# Editing a nanobody against a bacterial Hpt domain-containing protein

The target, a bacterial Hpt domain-containing protein: MTVNDLKTYGANTEEGLRRCMNNESFYLRLVKMIPGDANFPKLYDAVENGDLDIAFEAAHALKGSAGNLSLTPIFAPISEITEILRARTQTDYSALINQIREARDELAHICEE

The starting nanobody, numbered sequentially along its chain: DVQLVESGGGLVQAGGSLRLSCAASGFTIGSYIMYWGRQAPGKGREWVSGIAPRTDLTYYASSVKGRFTISRDNAKNTLYLQMNNLKPEDTALYYCATDVLTGSGPSSWEKYWGQGTQVTVSS

The two are predicted to dock like this:
Amino acid sequence: MTVNDLKTYGANTEEGLRRCMNNESFYLRLVKMIPGDANFPKLYDAVENGDLDIAFEAAHALKGSAGNLSLTPIFAPISEITEILRARTQTDYSALINQIREARDELAHICEE
Amino acid sequence: DVQLVESGGGLVQAGGSLRLSCAASGFTIGSYIMYWGRQAPGKGREWVSGIAPRTDLTYYASSVKGRFTISRDNAKNTLYLQMNNLKPEDTALYYCATDVLTGSGPSSWEKYWGQGTQVTVSS
């Protein structure tokens, strides 16, 4: 997995590297840990079970992690779902959850290559 | 209001140790990448060490690797830099820094750093 792979994925790698002191090795090590973050299954399960407090906590944590590394394909939908969950709004989250899942799954495949 | 306040600097002889602290307020340090930087007299800023959120992953500049240790205490919302085997070339103003998300959009990231704490290493 390279910085160019992440650029193709849609990450703002210049911004992410800047937050990692322009250290490519440190940035890539952090990105590699993102797909396995336990907050992804926690978010999926909490939304399915209607546990909106737990869902918000998981989404908020993922927003921070994806934001720190400028992983826009995850950060954009996770930011949107976080704001809706902040209000504890009862609504259908499946479209946003699917978008987040697809972005996470694609990143996971990139990190394995 | 985001604020970073460094302390623990001072005058120390070569070979000595100091522990720097960075007390943070207005945000949770456990959610962000946190850094230590330094600026020696007449030189530009240099990144010294960094620590990732929610993990043990750290970064050290080659000039300090093996001598300095970055850590944090999330309960005290405080970042630390343990500096061992100090050398005269470590003399600098030491500061902590971070990028904090203050809103909901990508342009809501703002950079913060403290005023710094002076470390002076005598030969």
């Amino acid at each position: 997995m390279t910085v160019n792979d992440l650029k193709t994925y849609g990450a703002n790698t210049e911004e992410g590297l800047r937050r990692c002191m322009n250290n490519e090795s440190f940035y890539l090590r952090l990105v590699k840990m993102i797909p396995g973050d336990a907050n992804f299954p926690k978010l999926y399960d909490a939304v399915e079970n209607g546990d909106l407090d737990i869902a918000f906590e998981a989404a908020h944590a993922l927003k921070g992690s994806a934001g720190n590394l400028s992983l826009t394909p995850i950060f954009a939908p996770i930011s949107e779902i976080t704001e809706i969950l902040r209000a504890r709004t009862q609504t259908d989250y499946s479209a946003l959850i699917n978008q987040i899942r697809e972005a996470r799954d694609e990143l996971a495949h990139i990190c394995e290559e | 209001d985001v604020q970073l306040v460094e302390s623990g600097g001072g005058l120390v002889q070569a070979g000595g140790s100091l522990r720097l602290s960075c007390a943070a307020s207005g945000f949770t340090i456990g959610s962000y990448i946190m850094y230590w930087g330094r600026q020696a007299p007449g030189k530009g800023r240099e990144w010294v060490s960094g620590i990732a959120p929610r993990t043990d992953l750290t970064y050290y500049a080659s000039s300090v690797k093996g001598r300095f240790t970055i850590s944090r205490d999330n309960a005290k919302n405080t970042l630390y830099l343990q500096m061992n085997n100090l050398k005269p070339e470590d003399t600098a103003l030491y500061y902590c820094a971070t990028d904090v998300l203050t809103g909901s959009g990508p342009s809501s990231w703002e950079k913060y750093w403290g005023q710094g704490t002076q470390v002076t290493v005598s030969s």

Every structure and binding verdict here comes from a computed prediction of the interface, not from a measurement.

## CDR2 and the target's F26 helix

Round 1 makes the edit Y59F in CDR2, and the binder bearing it is predicted to stick to the target worse than the starting design. Y59 rests against the target's M21, N23 and F26, whereas F59 keeps F26, picks up R29 and loses the other two. Only a hydroxyl separates these side chains, so that group probably helps seat the ring beside the target's polar N23. The start remains the working design.

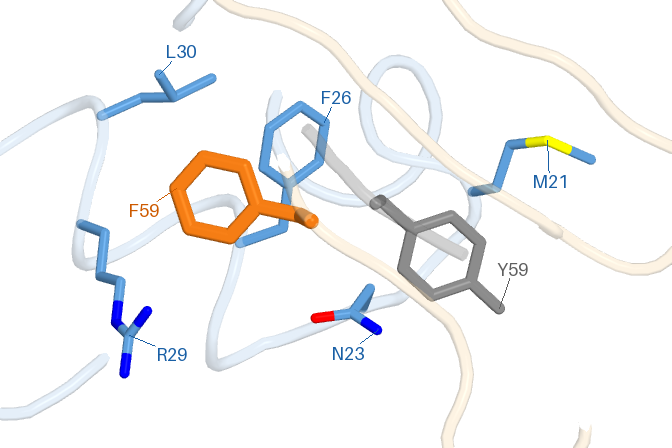
Y59F, with the old side chain in gray, the new one in orange and target residues M21, N23, F26 and R29 in blue. Each close-up shows one of several predicted models, with close polar atoms joined by dashes; the text counts only contacts that most of the models share.

Round 2 pairs A52R in CDR2 with G103T in CDR3. According to the prediction, this variant binds far worse than the working design. A52 lies against the target's L30, G103 has no steady contact, and the variant cannot be placed reliably. A long, charged arginine may not fit where a methyl group meets a leucine, though neither edit is tested alone. Both are dropped.

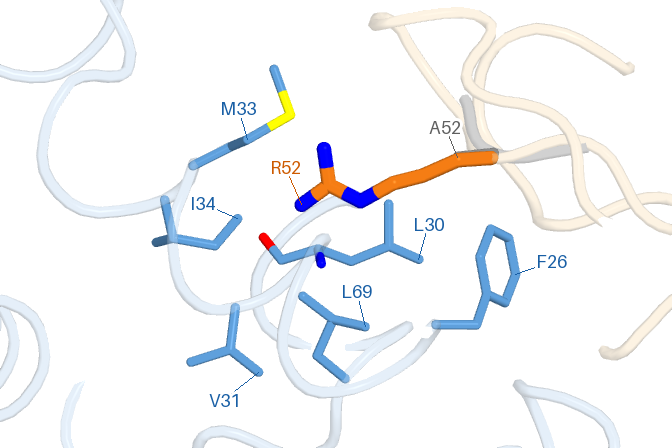
A52R laid onto the earlier design's pose, near target residues F26, L30, M33 and L69.

Round 3 tries L57Y in CDR2, and carrying it, the binder is expected to attach more firmly. L57 touches the target's R29, L30 and M33; Y57 keeps all three and reaches F26 as well. The broad aromatic ring seems to cover this largely hydrophobic helix face more fully. L57Y enters the working design.

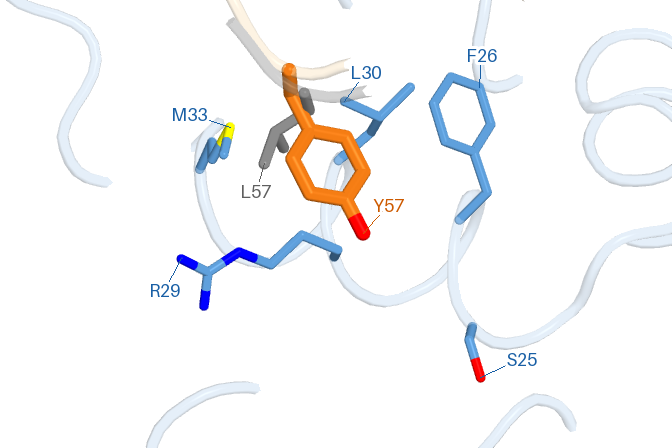
L57Y beside target residues F26, R29, L30 and M33.

## CDR1 and CDR3 around the target's N68

Round 4 combines I33Q in CDR1 with W109Y in CDR3, and the binder bearing them is predicted to stick far worse than the working design. Beforehand, I33 touches the target's N68 and hydrogen-bonds to it through the backbone, while W109 lies against the target's R19, G67 and N68. The variant has no trustworthy pose, so contacts cannot show which edit does the harm. The pair is set aside.

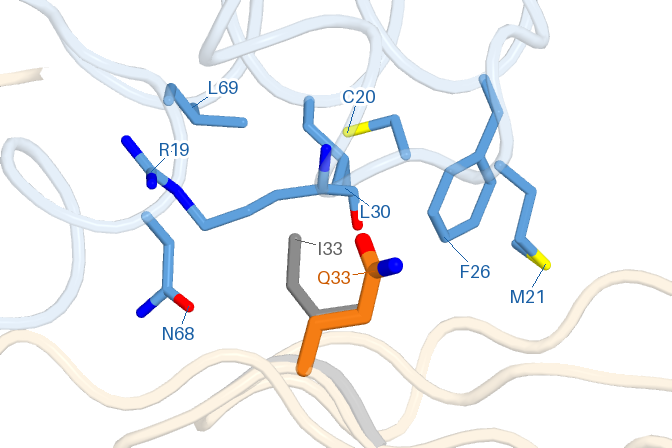
I33Q laid onto the earlier design's pose, among target residues F26, L30, N68 and L69.

Round 5 tries W109Y with L101Q, also in CDR3. According to the prediction, this variant binds better than the working design. Y109 keeps the tryptophan's contacts and adds a hydrogen bond to the backbone of the target's N68. L101 leans on the target's F75, while Q101 only grazes K63 and F75. Elsewhere, the binder's D99 gains a salt bridge to the target's R18, and the binder's I33 loses its backbone hydrogen bond.

Both edits are kept, and the credit cannot be divided. Since Y109 is acceptable here, I33Q becomes the likelier culprit in round 4.

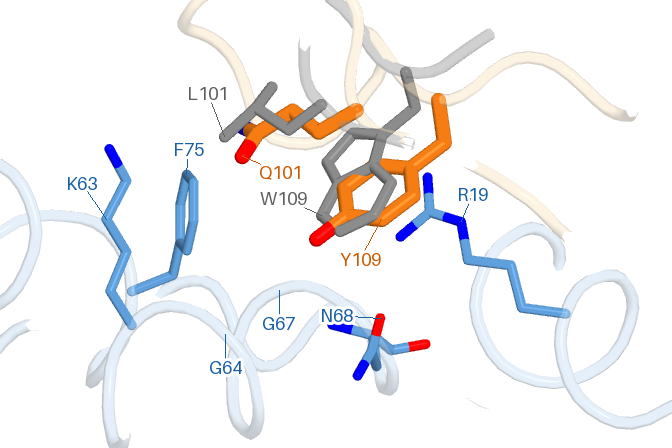
W109Y and L101Q with target residues R19, K63, G67, N68 and F75.

## CDR2 and the middle of CDR3

Round 6 brings Y59L in CDR2 together with S104N and S107T in CDR3. Carrying these, the binder is expected to attach less firmly than the working design. L59 holds only the target's F26, giving up M21 and N23 much as F59 does. N104 loses the serine's faint contact with the target's F75, and T107 trades a hydrogen bond to the target's E15 for glancing contacts with N12, E15 and R19. Any of these losses may contribute, and none of the edits stays.

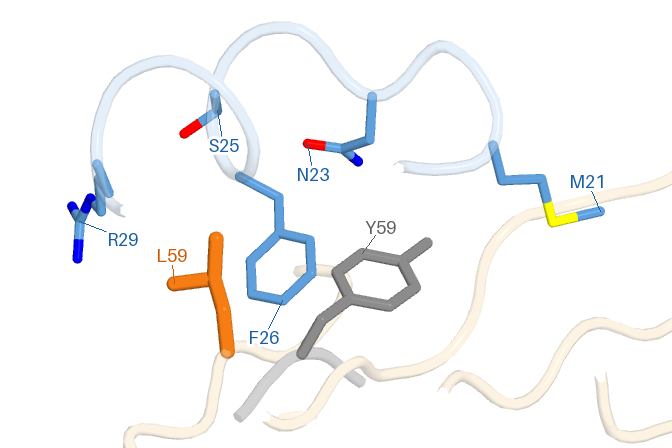
Y59L beside target residues M21, N23, F26 and R29.

Round 7 makes T55P in CDR2 and S107G in CDR3, and the binder bearing them is predicted to stick about as well as the working design. P55 lacks the threonine's contact with the target's M33, and G107, having no hydroxyl, loses the hydrogen bond to the target's E15. The bond from the binder's R54 to the target's S65 goes too. These contacts appear dispensable, but the working design stays as it is.

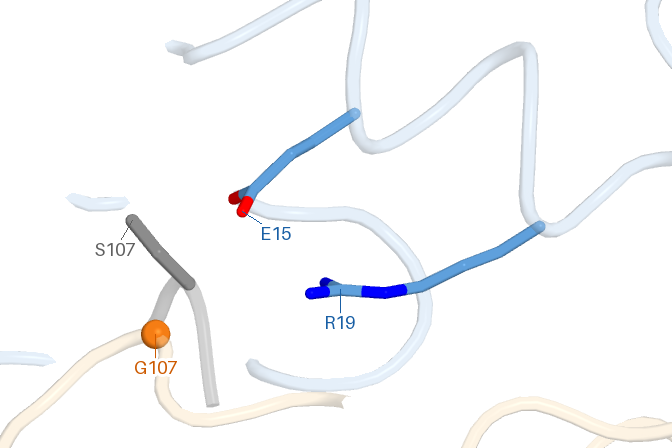
S107G with target residues E15 and R19.

Round 8 repeats T55P, now with P106D and E110T in CDR3. According to the prediction, this variant binds better than the working design. D106 keeps the proline's backbone hydrogen bond to the target's R19 and its contact with F75. It also reaches the target's S70 and T72 and hydrogen-bonds to T72, whose hydroxyl is a natural partner for a carboxylate. P55 this time retains the target's M33, and binder position 110 has no steady contact before or after.

Elsewhere, the binder's Y57 gains a hydrogen bond to the target's R29, while the binder's D99 loses its salt bridge. D106 offers the most visible explanation, but no variant isolates it. All three edits join the working design.

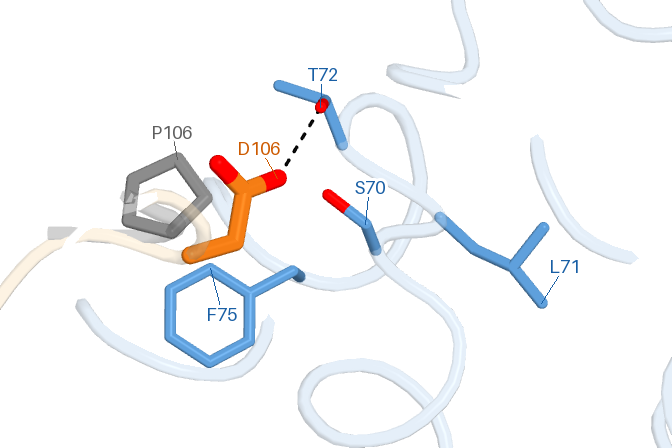
P106D beside target residues S70, L71, T72 and F75.

## The tyrosines of CDR2 and CDR3

Round 9 pairs Y57H in CDR2 with D99N in CDR3. Carrying both, the binder is expected to attach less firmly than the working design. The smaller, more polar H57 keeps the target's L30 and M33 but loses F26 and R29. N99 stays against the target's R19 and adds a hydrogen bond to R18. The binder's Y35 and T58 also gain hydrogen bonds, while its P55 and Y109 lose touch with the target's M33 and N68, respectively. The new bonds apparently do not repay the lost packing, and both edits are dropped.

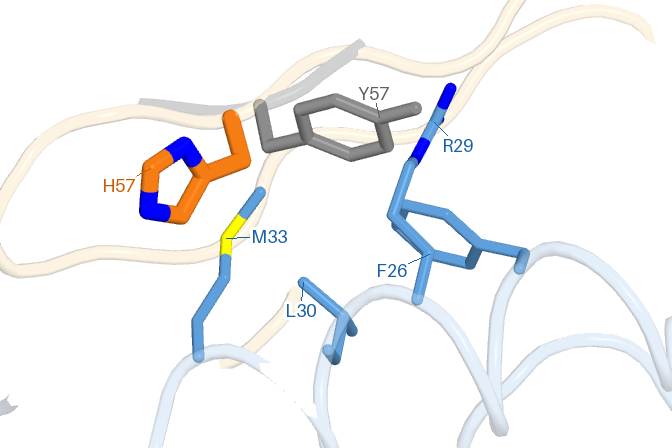
Y57H with target residues F26, R29, L30 and M33.

Round 10 makes P53Y and Y59F in CDR2, and the binder bearing them is predicted to stick far worse than the working design. P53 just brushes the target's N68, whereas Y53 lies against G64. F59 retains only the target's F26, losing M21, N23 and the hydrogen bond that Y59 now makes to N23. The drop exceeds that for Y59F alone, so replacing the rigid proline may disturb the loop, although the background differs from round 1. Neither edit is kept.

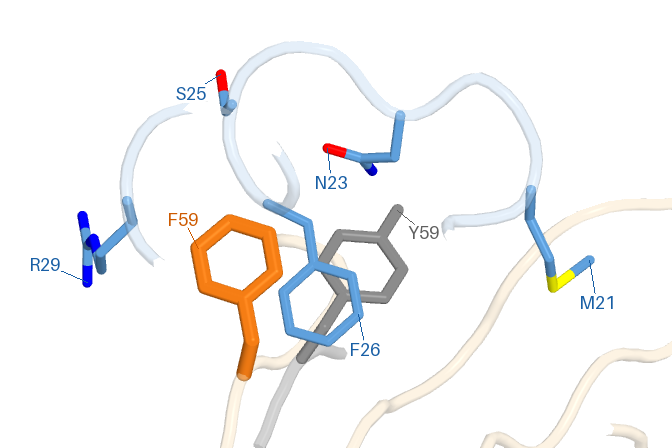
Y59F near target residues M21, N23, S25 and F26.

Round 11 tries D99L and Y109R in CDR3. According to the prediction, this variant binds far worse than the working design. L99 touches the target's R18 as well as R19. R109 hydrogen-bonds to the target's N68, but loses the tyrosine's packing against G67 and N68 and brings a positive charge close to R19. Together the edits remove an acid and add a base beside two target arginines, so repulsion is a plausible cause. Both are discarded.

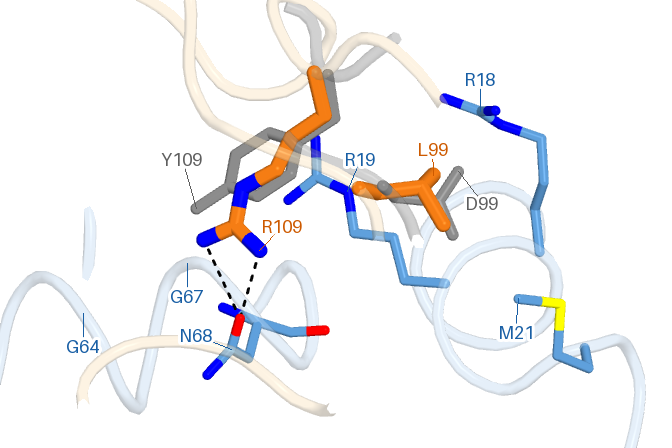
Y109R and D99L with target residues R18, R19, G67 and N68.

## CDR1 and its neighboring loops

Round 12 combines I33E in CDR1 with P53N and Y59H in CDR2. Carrying these, the binder is expected to attach far less firmly than the working design. The original I33 touches the target's N68, P53 skims it, and Y59 spans the target's M21, N23 and F26. No dependable pose emerges for the variant, so contacts cannot apportion the loss. The working design is unchanged.

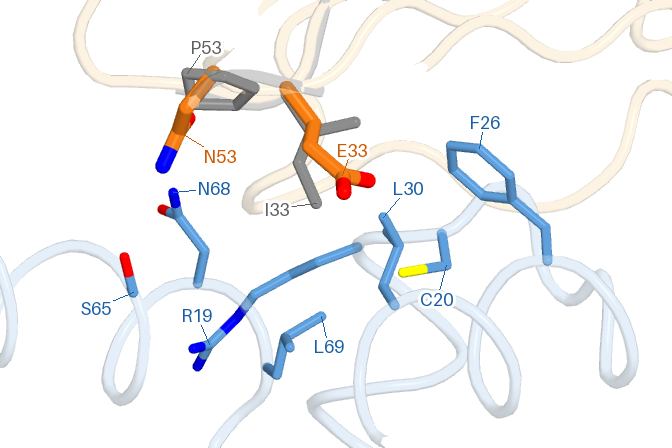
I33E and P53N laid onto the earlier design's pose, near target residues F26, L30, S65 and N68.

Round 13 makes Y32S and I33E in CDR1, and the binder bearing them is predicted to stick far worse than the working design. Both original residues meet the target's N68, Y32 only lightly, and again the variant's placement is uncertain. I33E is shared with round 12, which suggests that a carboxylate is poorly suited to a site near the target's hydrophobic F26 and L30. Neither edit stays.

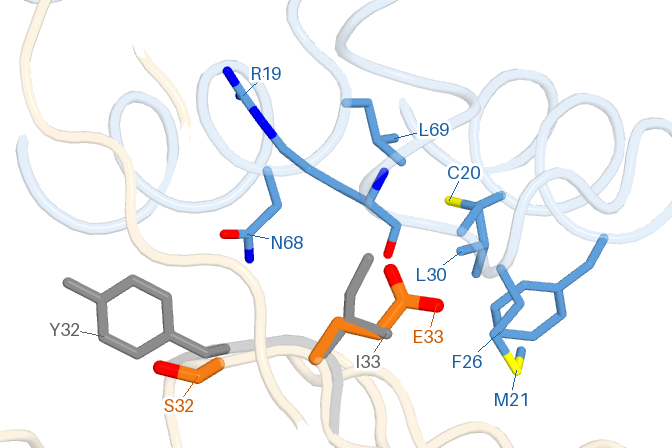
I33E and Y32S laid onto the earlier design's pose, with target residues F26, L30, N68 and L69.

Round 14 tries Y57I and T58V in CDR2 with D106A in CDR3. According to the prediction, this variant binds much like the working design. I57 holds the target's F26, L30 and M33 but releases R29, which now hydrogen-bonds to the backbone of the binder's V58. A106 loses the aspartate's hydrogen bonds and merely grazes the target's F75, while the binder's I33 gains contact with the target's F26.

Gains may offset losses, or the D106 contacts may matter less than they appear to. Position 57 evidently need not be aromatic in this setting. The edits are not carried forward.

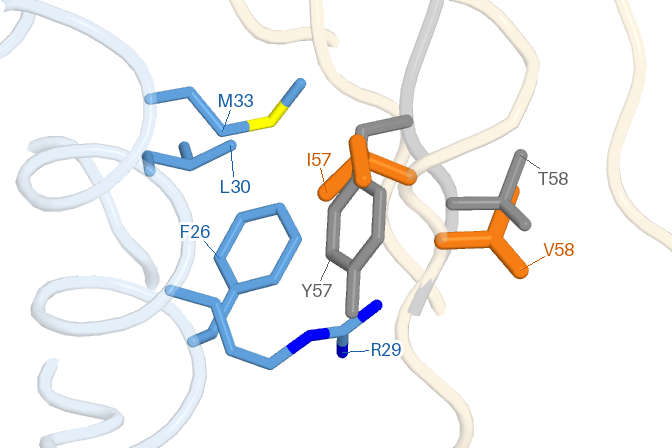
Y57I and T58V beside target residues F26, R29, L30 and M33.

Round 15 makes Y32T alone in CDR1, and carrying it, the binder is expected to attach less firmly than the working design. Either side chain only brushes the target's N68, so direct contacts do not explain the result. However, the binder's Y57 loses its hydrogen bond to the target's R29, and the binder's Y109 slips off the target's N68. Y32 may support the interface indirectly by positioning the loops, and it is retained.

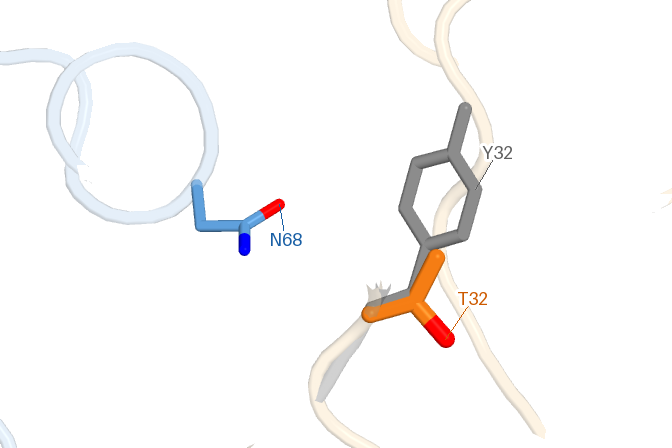
Y32T next to target residue N68.

Round 16 pairs I33R in CDR1 with G105K in CDR3, and the binder bearing them is predicted to stick far worse than the working design. I33 rests on the target's N68 and G105 scarcely reaches the target's F75; their replacements yield no reliable pose. Two long, positive side chains could crowd the interface or repel the target's R18 and R19. Both edits are dropped.

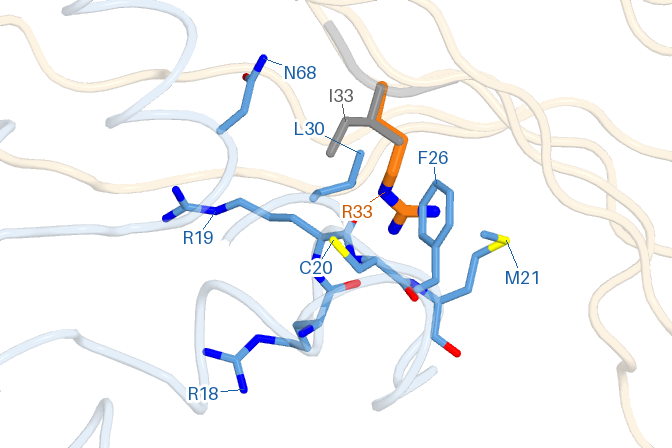
I33R laid onto the earlier design's pose, among target residues R18, R19, F26 and N68.

Round 17 tries I33W in CDR1 with Y109Q in CDR3. According to the prediction, this variant binds far worse than the working design. I33 and Y109 both meet the target's N68, with Y109 also covering the target's R19 and G67, but the new contacts cannot be assigned with confidence. Tryptophan may be too bulky for position 33, and glutamine lacks the flat ring that tryptophan and tyrosine supply at 109. Neither edit is adopted.

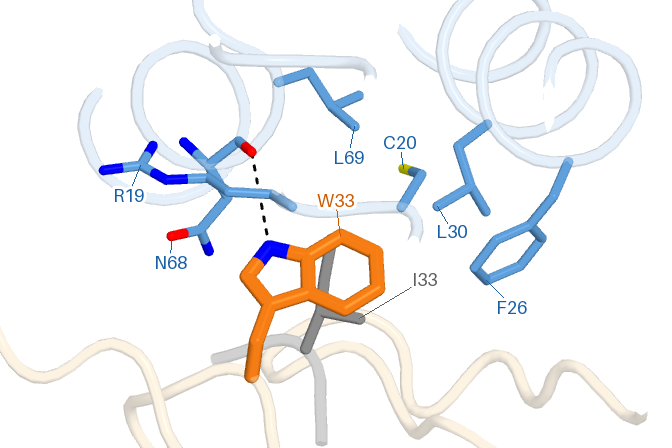
I33W with target residues R19, F26, L30 and N68.

## The whole interface

The best design overall is the one from round 8. It carries T55P, L57Y, L101Q, P106D, W109Y and E110T, has a confidently modelled interface, and is predicted to bind far better than the start.

Its sequence: DVQLVESGGGLVQAGGSLRLSCAASGFTIGSYIMYWGRQAPGKGREWVSGIAPRPDYTYYASSVKGRFTISRDNAKNTLYLQMNNLKPEDTALYYCATDVQTGSGDSSYTKYWGQGTQVTVSS

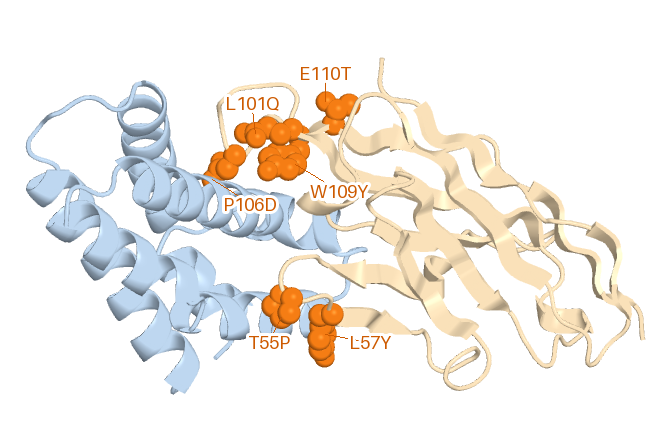
The final complex, with the target in pale blue, the binder in pale orange and the side chains that differ from the start as orange spheres.

The predictions favor a binder whose CDR2 covers the target's F26, L30 and M33 with hydrophobic side chains. Tyrosine at binder position 57 is the only gain traced to a single edit, with a small alanine retained at 52. Position 59 does best as tyrosine, whose ring and hydroxyl span the target's M21, N23 and F26. Around these, the binder's Y35 and W47 touch the target's M21, and the binder's R54 forms a salt bridge with the target's D37, though no edit tests those three.

Around the target's N68 and R19, the favored binder keeps the S31 backbone hydrogen bond, Y32, a moderately sized hydrophobic I33 and an aromatic ring at 109. Aspartates at 99 and 106 suit the target's nearby arginines and hydroxyls, although D106 appears replaceable.

The predictions discourage removing the binder's tyrosines at 32 and 59, adding positive charge near the target's R19, and putting polar, charged or very bulky residues at binder position 33. The last two cautions rest on combined edits, so they are less certain than the first.